# Mutating a minibinder against a Leucothrix PIN domain nuclease

The target is a PIN domain nuclease from Leucothrix.

Target sequence: MLLVESNIFIYAILPEHKKLLNWLVKQHFAVAETTLVEVLGFHRLPAEDAQSLEHLFNIATILPMSRAIVDQAIALRQQRKMSLGDSLIAATALDHGISLVTRNTSDFEWIESLVFEDVSHFFEN

Starting binder sequence: MTEDERDIVEQAEFLQSLPPEEGKKRAEELVKLIELRIEKVKNDEEYADYLVQLKMLKEVVKAQ

Co-folded model of the target and the binder:
């Protein structure tokens, strides 16, 4: 099972990233509850994009917030400057022992125990 | 068989490998997602590809 960060969902619903979507739908993938808030709660999200994202999230495994995830995210943010969203997604991946799907492993590879599925190749011609 | 046709077969095989209720639900959600995407596509080749994908997904829903 793979944990998918917010940006990957946003890219996957775009027509120019058909191959990314087609790859993703052949995976057992998860989304953090905090990622739902980050993506679906964006005040400028077009209604049609929200509908597409909701369909995609309906097939994901939703991973709930927990105190263990919060504590891990706090520890990560104390070690290095990182966004609230990045700290929570990384902590969720660590807590569940699953790979993080990302376009930018460099943002997270300083986290020694984190394992990645690097999808940057879907963004190269 | 083209790369795109092979990918659609792999999608169908993955859906059919799931528990029947889960596979059907996933296919139903994907039908709705692809229907929204088709409305935005301007390229005739991409449009045709989505129609093939949509047909496969609807067949999976029916078979379950």
């Amino acid at each position: 099972m793979l944990l998918v960060e917010s940006n990957i969902f946003i890219y996957a619903i775009l027509p120019e990233h058909k191959k990314l979507l087609n790859w993703l739908v052949k995976q057992h993938f998860a989304v953090a509850e905090t990622t739902l808030v980050e993506v679906l709660g964006f005040h400028r999200l077009p209604a049609e994009d929200a509908q597409s994202l909701e369909h995609l999230f309906n097939i994901a495994t939703i991973l709930p917030m927990s105190r263990a995830i919060v504590d891990q995210a706090i520890a990560l943010r104390q070690q290095r400057k990182m966004s609230l969203g990045d700290s929570l997604i990384a902590a969720t991946a660590l807590d569940h022992g699953i790979s993080l799907v990302t376009r930018n492993t460099s943002d997270f590879e300083w986290i020694e125990s984190l394992v990645f599925e690097d999808v940057s190749h879907f963004f190269e011609n | 068989m083209t790369e795109d046709e092979r990918d659609i077969v792999e999608q169908a095989e993955f859906l059919q490998s799931l528990p029947p209720e889960e596979g059907k639900k996933r296919a139903e959600e994907l039908v709705k997602l692809i229907e929204l995407r088709i409305e935005k596509v301007k390229n005739d080749e991409e449009y045709a590809d989505y129609l093939v994908q949509l047909k496969m997904l609807k067949e999976v829903v029916k078979a379950q």

All structures and binding changes described here are computational predictions, not observations.

## R26->Y/E29->Q

Both mutations lie in the binder's second helix. R26 hydrogen-bonds to the backbone of target V25 and Q27 and packs on I59, while binder E29 hydrogen-bonds to target H55 and N58. The predicted outcome is a large decline in binding. The new residues keep these contacts, but binder Q11 loses its hold on target N22, V25 and K26. This variant alone cannot apportion the blame.

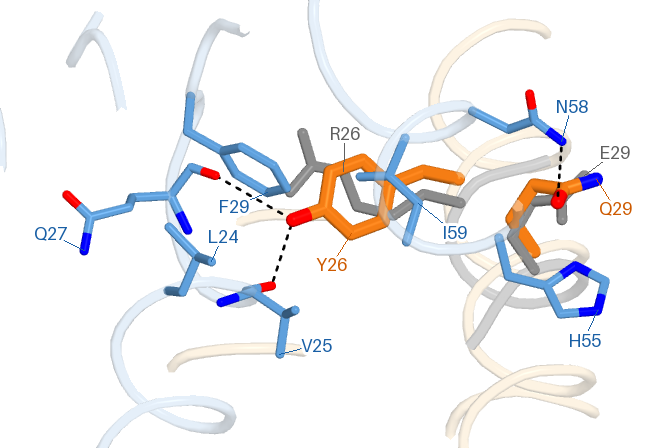
R26->Y/E29->Q near target V25, Q27, H55, N58 and I59, with old side chains gray, new ones orange and target residues blue. Here and below, any dashes link polar atoms that lie close in one sampled model; the text goes by what most predictions agree on, which may be fewer bonds.

## R26->Y

Now only the arginine that bonds to the target backbone changes. Benchmarked against the parent, the variant ranks lower for predicted binding. Tyrosine keeps the bonds and adds packing on target V25, yet binder Q11 again loses its contacts. The bulky ring may disturb how the neighboring first helix sits.

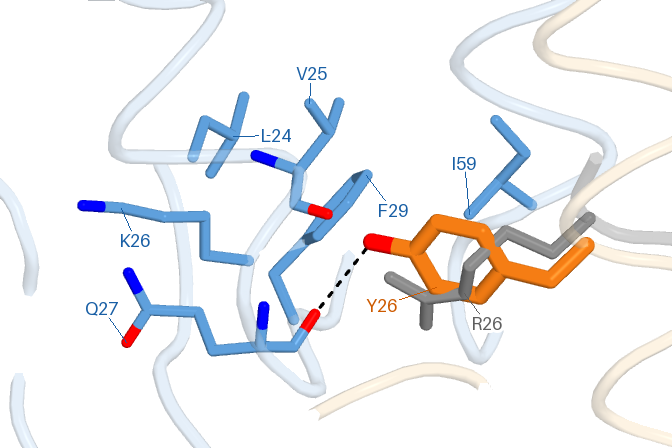
R26->Y beside target V25, K26, Q27 and I59.

## L30->F

Binder L30, in the second helix, packs on the hydrophobic target residues V25 and I59. With phenylalanine in place, the binder is predicted to underperform the parent. The ring touches the same pair, and binder Q11 loses its hydrogen bond to target N22. Leucine probably fills this space well enough already.

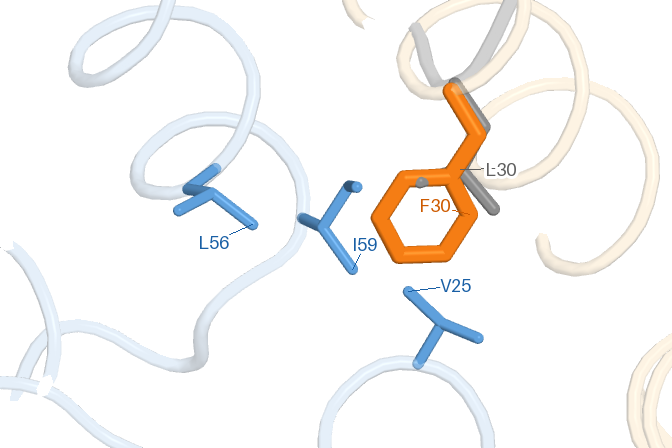
L30->F beside target V25, L56 and I59.

## E29->A

Alanine replaces the binder glutamate that bonds to target H55 and N58 and packs on N58 and I59. Modelled binding falls sharply. A29 only grazes the target, and binder D7 and Q11 also lose contacts. A methyl group cannot supply the hydrogen bonds, which likely explains much of the loss.

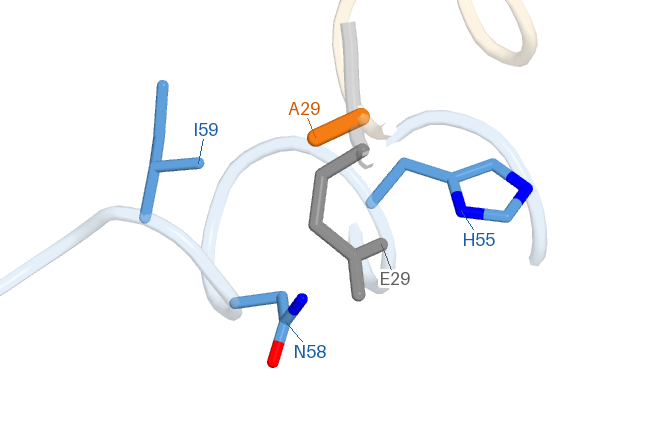
E29->A facing target H55, N58 and I59.

## R37->Q

Further along the second helix, binder R37 bonds to the backbone of target A12 and I13 and packs on I13 and L21. Against the parent, this variant ranks higher for predicted binding. Glutamine keeps only the L21 contact, but binder K40 now bonds to the backbone of target I13, and binder V41 and Y47 pack on target P15. The shorter side chain seems to let its neighbors settle onto the target. This variant becomes the parent.

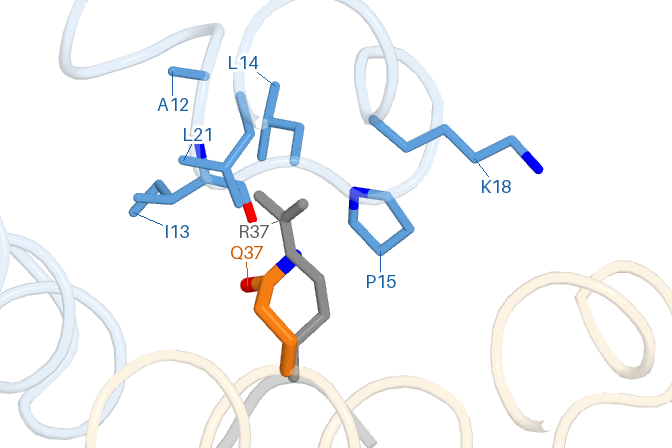
R37->Q near target A12, I13, P15 and L21.

## R26->K/K40->E

Binder R26 bonds to the target backbone, while binder K40 forms a salt bridge with target D49, bonds to the I13 backbone and packs on P15. With both mutations, the binder is expected to underperform the parent by far. K26 of the binder retains just the packing on target I59, and E40 just that on P15. Placing a negative charge near target D49 is a plausible cause, though it is not tested alone.

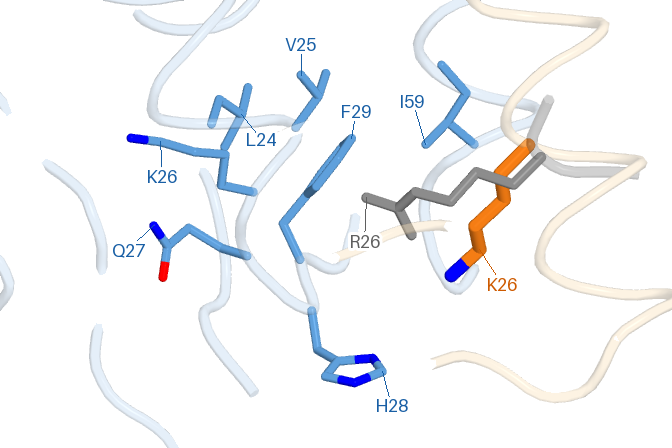
R26->K near target V25, Q27 and I59.

## Y50->I

Binder Y50, in the third helix, packs on target P15 and K18. The prediction is essentially no change in binding. Isoleucine only brushes P15, while binder D7 and Q11 gain hydrogen bonds to target N22 and some other contacts lapse. The ring appears dispensable, but the parent keeps it.

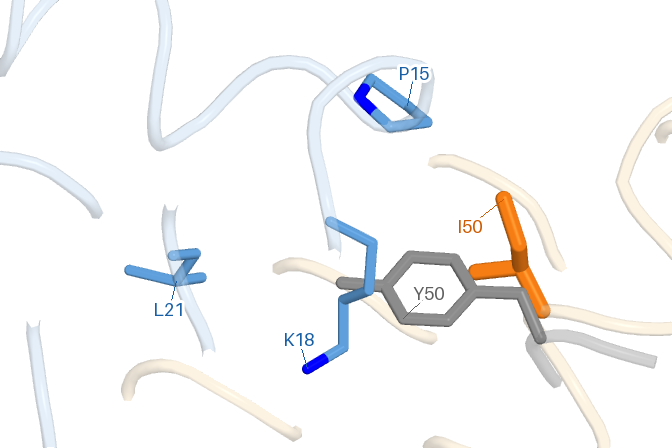
Y50->I beside target P15, K18 and L21.

## F14->H

In the first helix, binder F14 lies against target K26, Q27 and H28. The histidine variant ranks far below the parent for computed binding. H14 finds no stable contact with the target, suggesting that a smaller, more polar ring cannot replace phenylalanine's hydrophobic face.

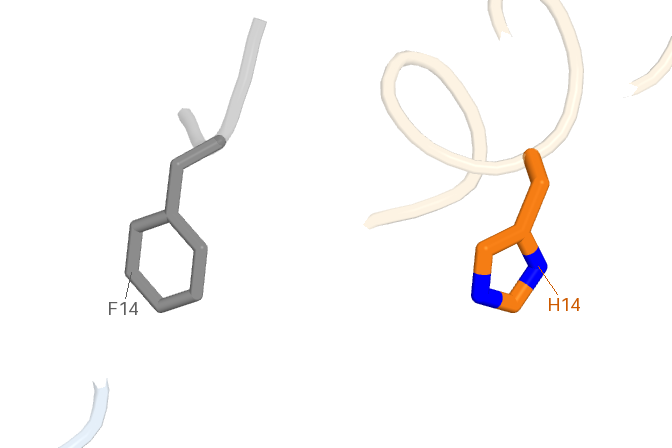
F14->H, with the old binder laid onto the new pose and no target residue close enough to draw.

## L18->M

Binder L18 sits in a loop, just within reach of target H28. With methionine there, the binder matches the parent in predicted binding. M18 does pack on H28, but this peripheral contact seems to be worth little, and the mutation is not kept.

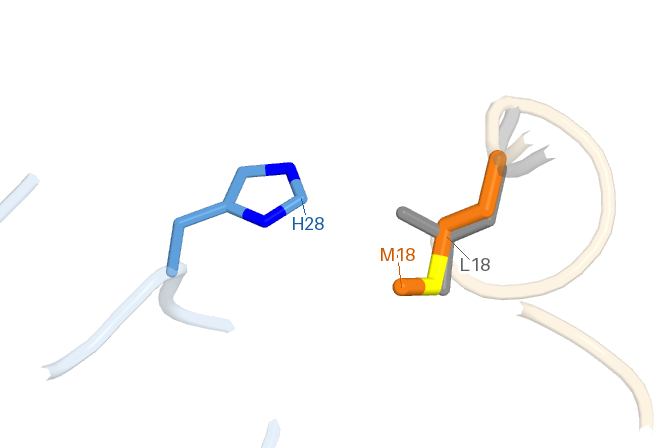
L18->M beside target H28.

## D7->M/K40->H

Two salt-bridging binder residues change: D7, in the first helix, pairs with target K26, and K40 pairs with target D49. The result is a steep decline in predicted binding. M7 packs on target K19 and N22, and H40 hydrogen-bonds to target E48. These contacts probably fail to repay two lost charge pairs, although the mutations cannot be judged separately.

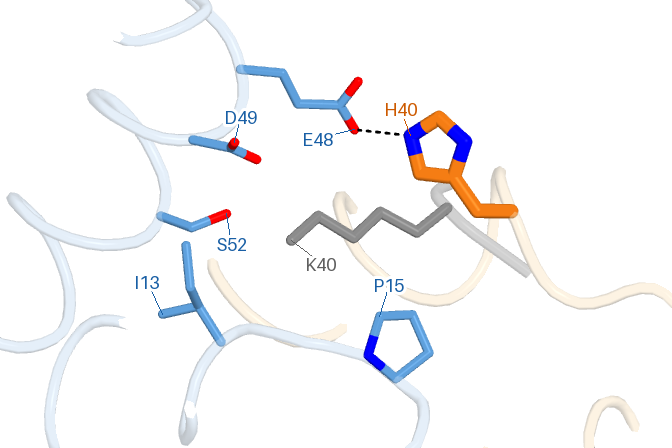
K40->H near target I13, P15, E48 and D49.

## D7->W/V41->F

Aromatic rings replace binder D7, the partner of target K26, and binder V41, which packs on target P15. Compared with the parent, the variant ranks much lower for modelled binding. W7 rests on target N22 without a salt bridge, and F41 still touches P15, but binder K40 no longer does. Lost charge pairing, crowding around the proline, or both could be responsible.

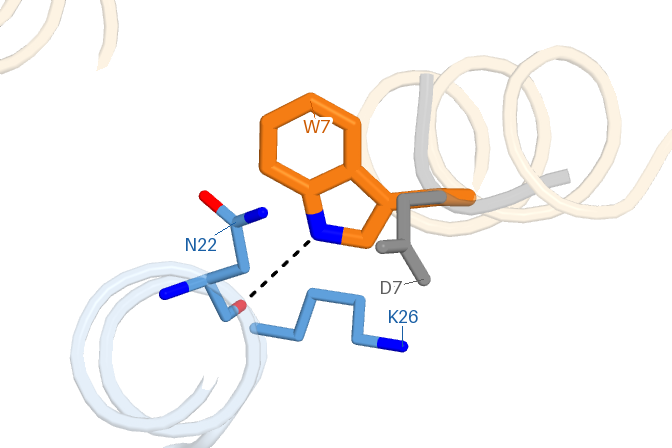
D7->W beside target N22 and K26.

## L18->R/Y47->D

Both positions are in binder loops. L18 grazes target H28, while Y47 packs on target P15 and E16 and bonds to the E16 backbone. So altered, the binder is predicted to fall far short of the parent. No reliable pose emerges, so the new contacts are unknown. Trading a ring for a negative charge beside target E16 may be unfavorable, but R18 could also contribute.

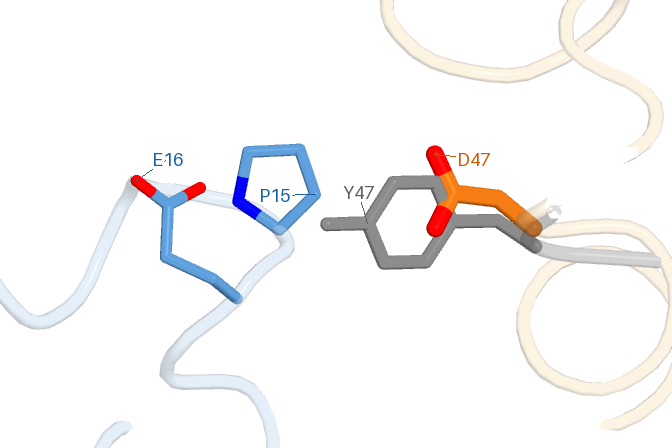
Y47->D with target P15 and E16.

## R26->T

Threonine replaces the binder arginine that reaches the backbone of target V25 and Q27. Computed binding is about unchanged, and the parent stays. T26 loses both hydrogen bonds but still packs on target I59. Those bonds thus seem to offer little net benefit, which shifts suspicion in R26->K/K40->E toward the charge reversal.

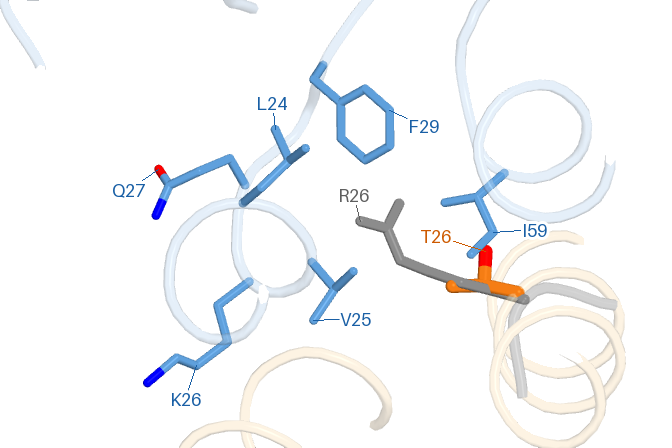
R26->T near target V25, Q27 and I59.

## E29->Q

Binder E29, bonded to target H55 and N58, becomes its neutral amide. The variant ranks level with the parent for predicted binding and is not adopted. Glutamine preserves the bonds and the packing. Taken with the alanine variant, this suggests that hydrogen bonding matters here more than charge.

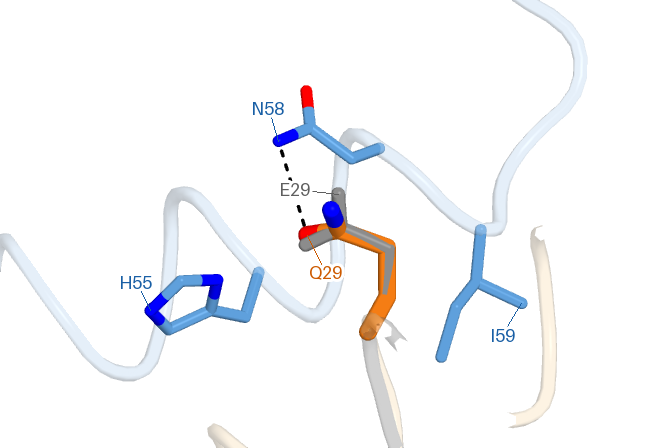
E29->Q facing target H55, N58 and I59.

## F14->Q/L33->R

Two hydrophobic binder residues turn polar: F14, against target K26, Q27 and H28, and L33, against target S52 in the middle of the interface. The binder is expected to perform far worse than the parent. Its pose is too uncertain to read contacts from. The decline fits the earlier sensitivity of F14, though burying an arginine could be costly too.

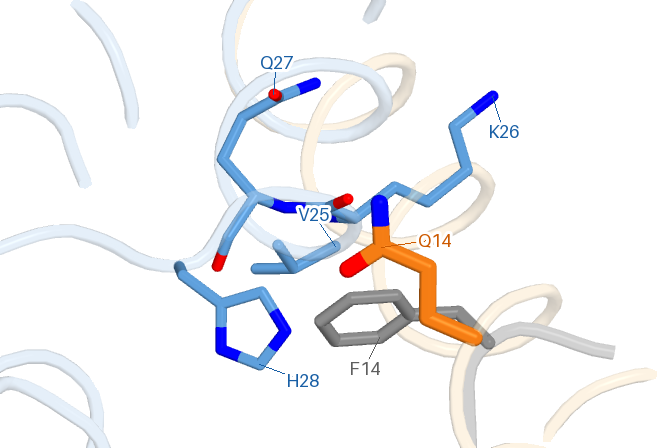
F14->Q near target V25, K26, Q27 and H28, with the variant laid onto the earlier design's pose.

## R26->Q/Q53->H

Binder R26 bonds to the target backbone and packs on I59, while binder Q53, in the third helix, only skims target K18 and N22. The predicted outcome is an improvement in binding. Q26 keeps just the I59 packing, H53 lightly touches N22, and binder D7 gains packing on N22. These small shifts do not clearly explain the gain, and neither mutation can take sole credit. Both are carried into the new parent.

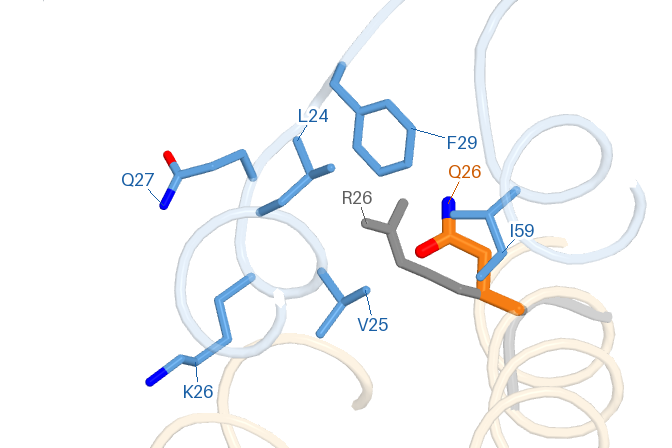
R26->Q near target V25, Q27 and I59.

## E10->S

Binder E10, in the first helix, forms a salt bridge with target K26. The serine variant ranks equally with the parent for modelled binding and is set aside. S10 hydrogen-bonds to the same lysine and packs on it, which may be enough while binder D7 still supplies a negative charge.

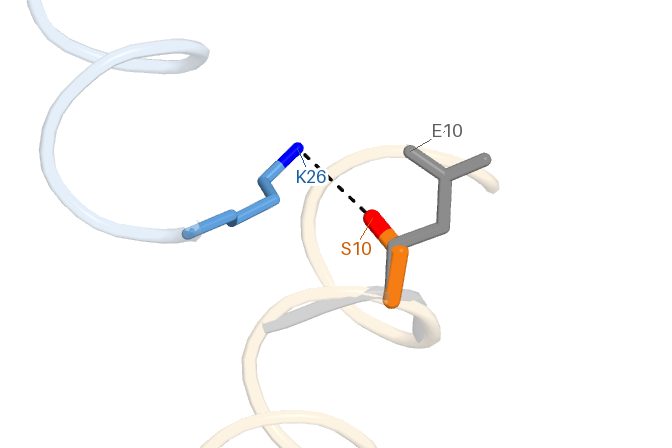
E10->S beside target K26.

## E29->D

The binder side chain that bonds to target H55 and N58 is shortened by one carbon. With aspartate in place, the binder is predicted to match the parent, which is retained. D29 keeps both bonds and the packing on target N58 and I59, so the site apparently tolerates some variation in length.

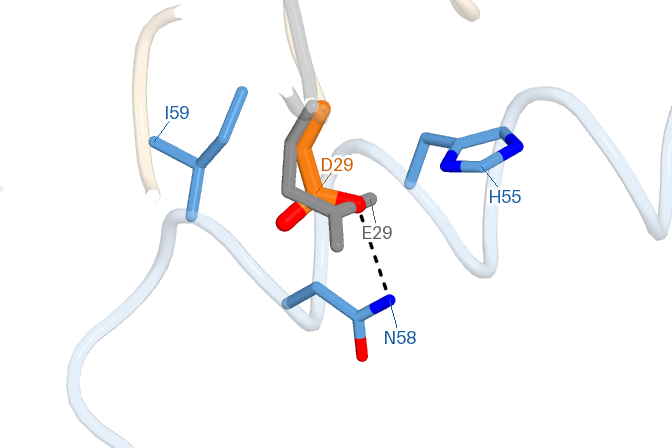
E29->D facing target H55, N58 and I59.

## Y47->I

The binder's loop tyrosine covers target P15 and E16 and bonds to the E16 backbone. Replacing it with isoleucine brings a large decline in predicted binding. I47 makes no lasting contact with the target. Hydrophobicity alone seems insufficient, and since Y50->I loses the backbone bond without penalty, the ring's reach and packing probably matter most.

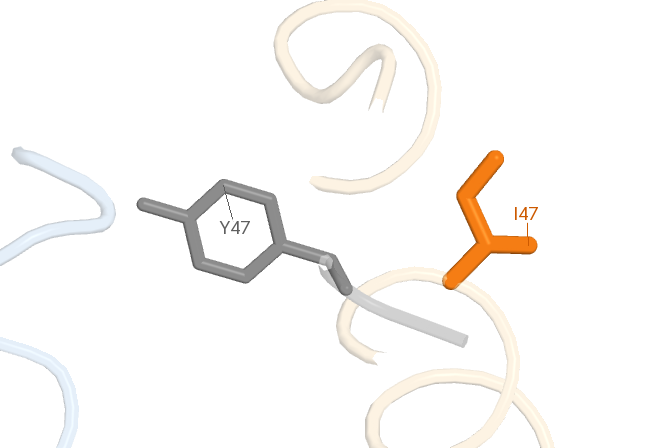
Y47->I, with the old binder laid onto the new pose and no target residue close enough to draw.

## The resulting design

The best design carries R26->Q/R37->Q/Q53->H. Its predicted binding is far better than that of the starting binder, and its interface is modelled with confidence.

Final binder sequence: MTEDERDIVEQAEFLQSLPPEEGKKQAEELVKLIELQIEKVKNDEEYADYLVHLKMLKEVVKAQ

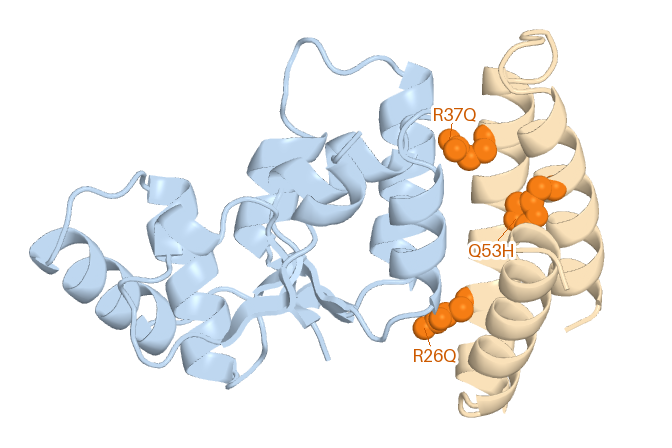
The final complex, with the target pale blue, the binder pale orange and side chains that differ from the start as orange spheres.

## What the predictions favor

The predictions favor an aromatic residue at each end of the interface: binder F14 against target K26, Q27 and H28, and binder Y47 over target P15 and E16. Between them, binder position 29 needs a hydrogen-bonding partner for target H55 and N58, and glutamate, glutamine and aspartate all serve. At binder position 30, leucine suits target V25 better than phenylalanine does.

Charge pairs appear worth preserving between binder D7 and target K26 and between binder K40 and target D49, although the evidence comes only from double mutants. Glutamine is preferred to arginine at binder position 37, apparently because it lets neighbors reach target I13 and P15. It also suits binder position 26, beside target I59, when accompanied by binder H53. Binder positions 10, 18 and 50 each tolerate a substitution without predicted gain.

The changes to avoid are removing either aromatic anchor, trimming binder position 29 to alanine, adding rings at binder positions 26 or 30 and, probably, placing an acid at binder position 40.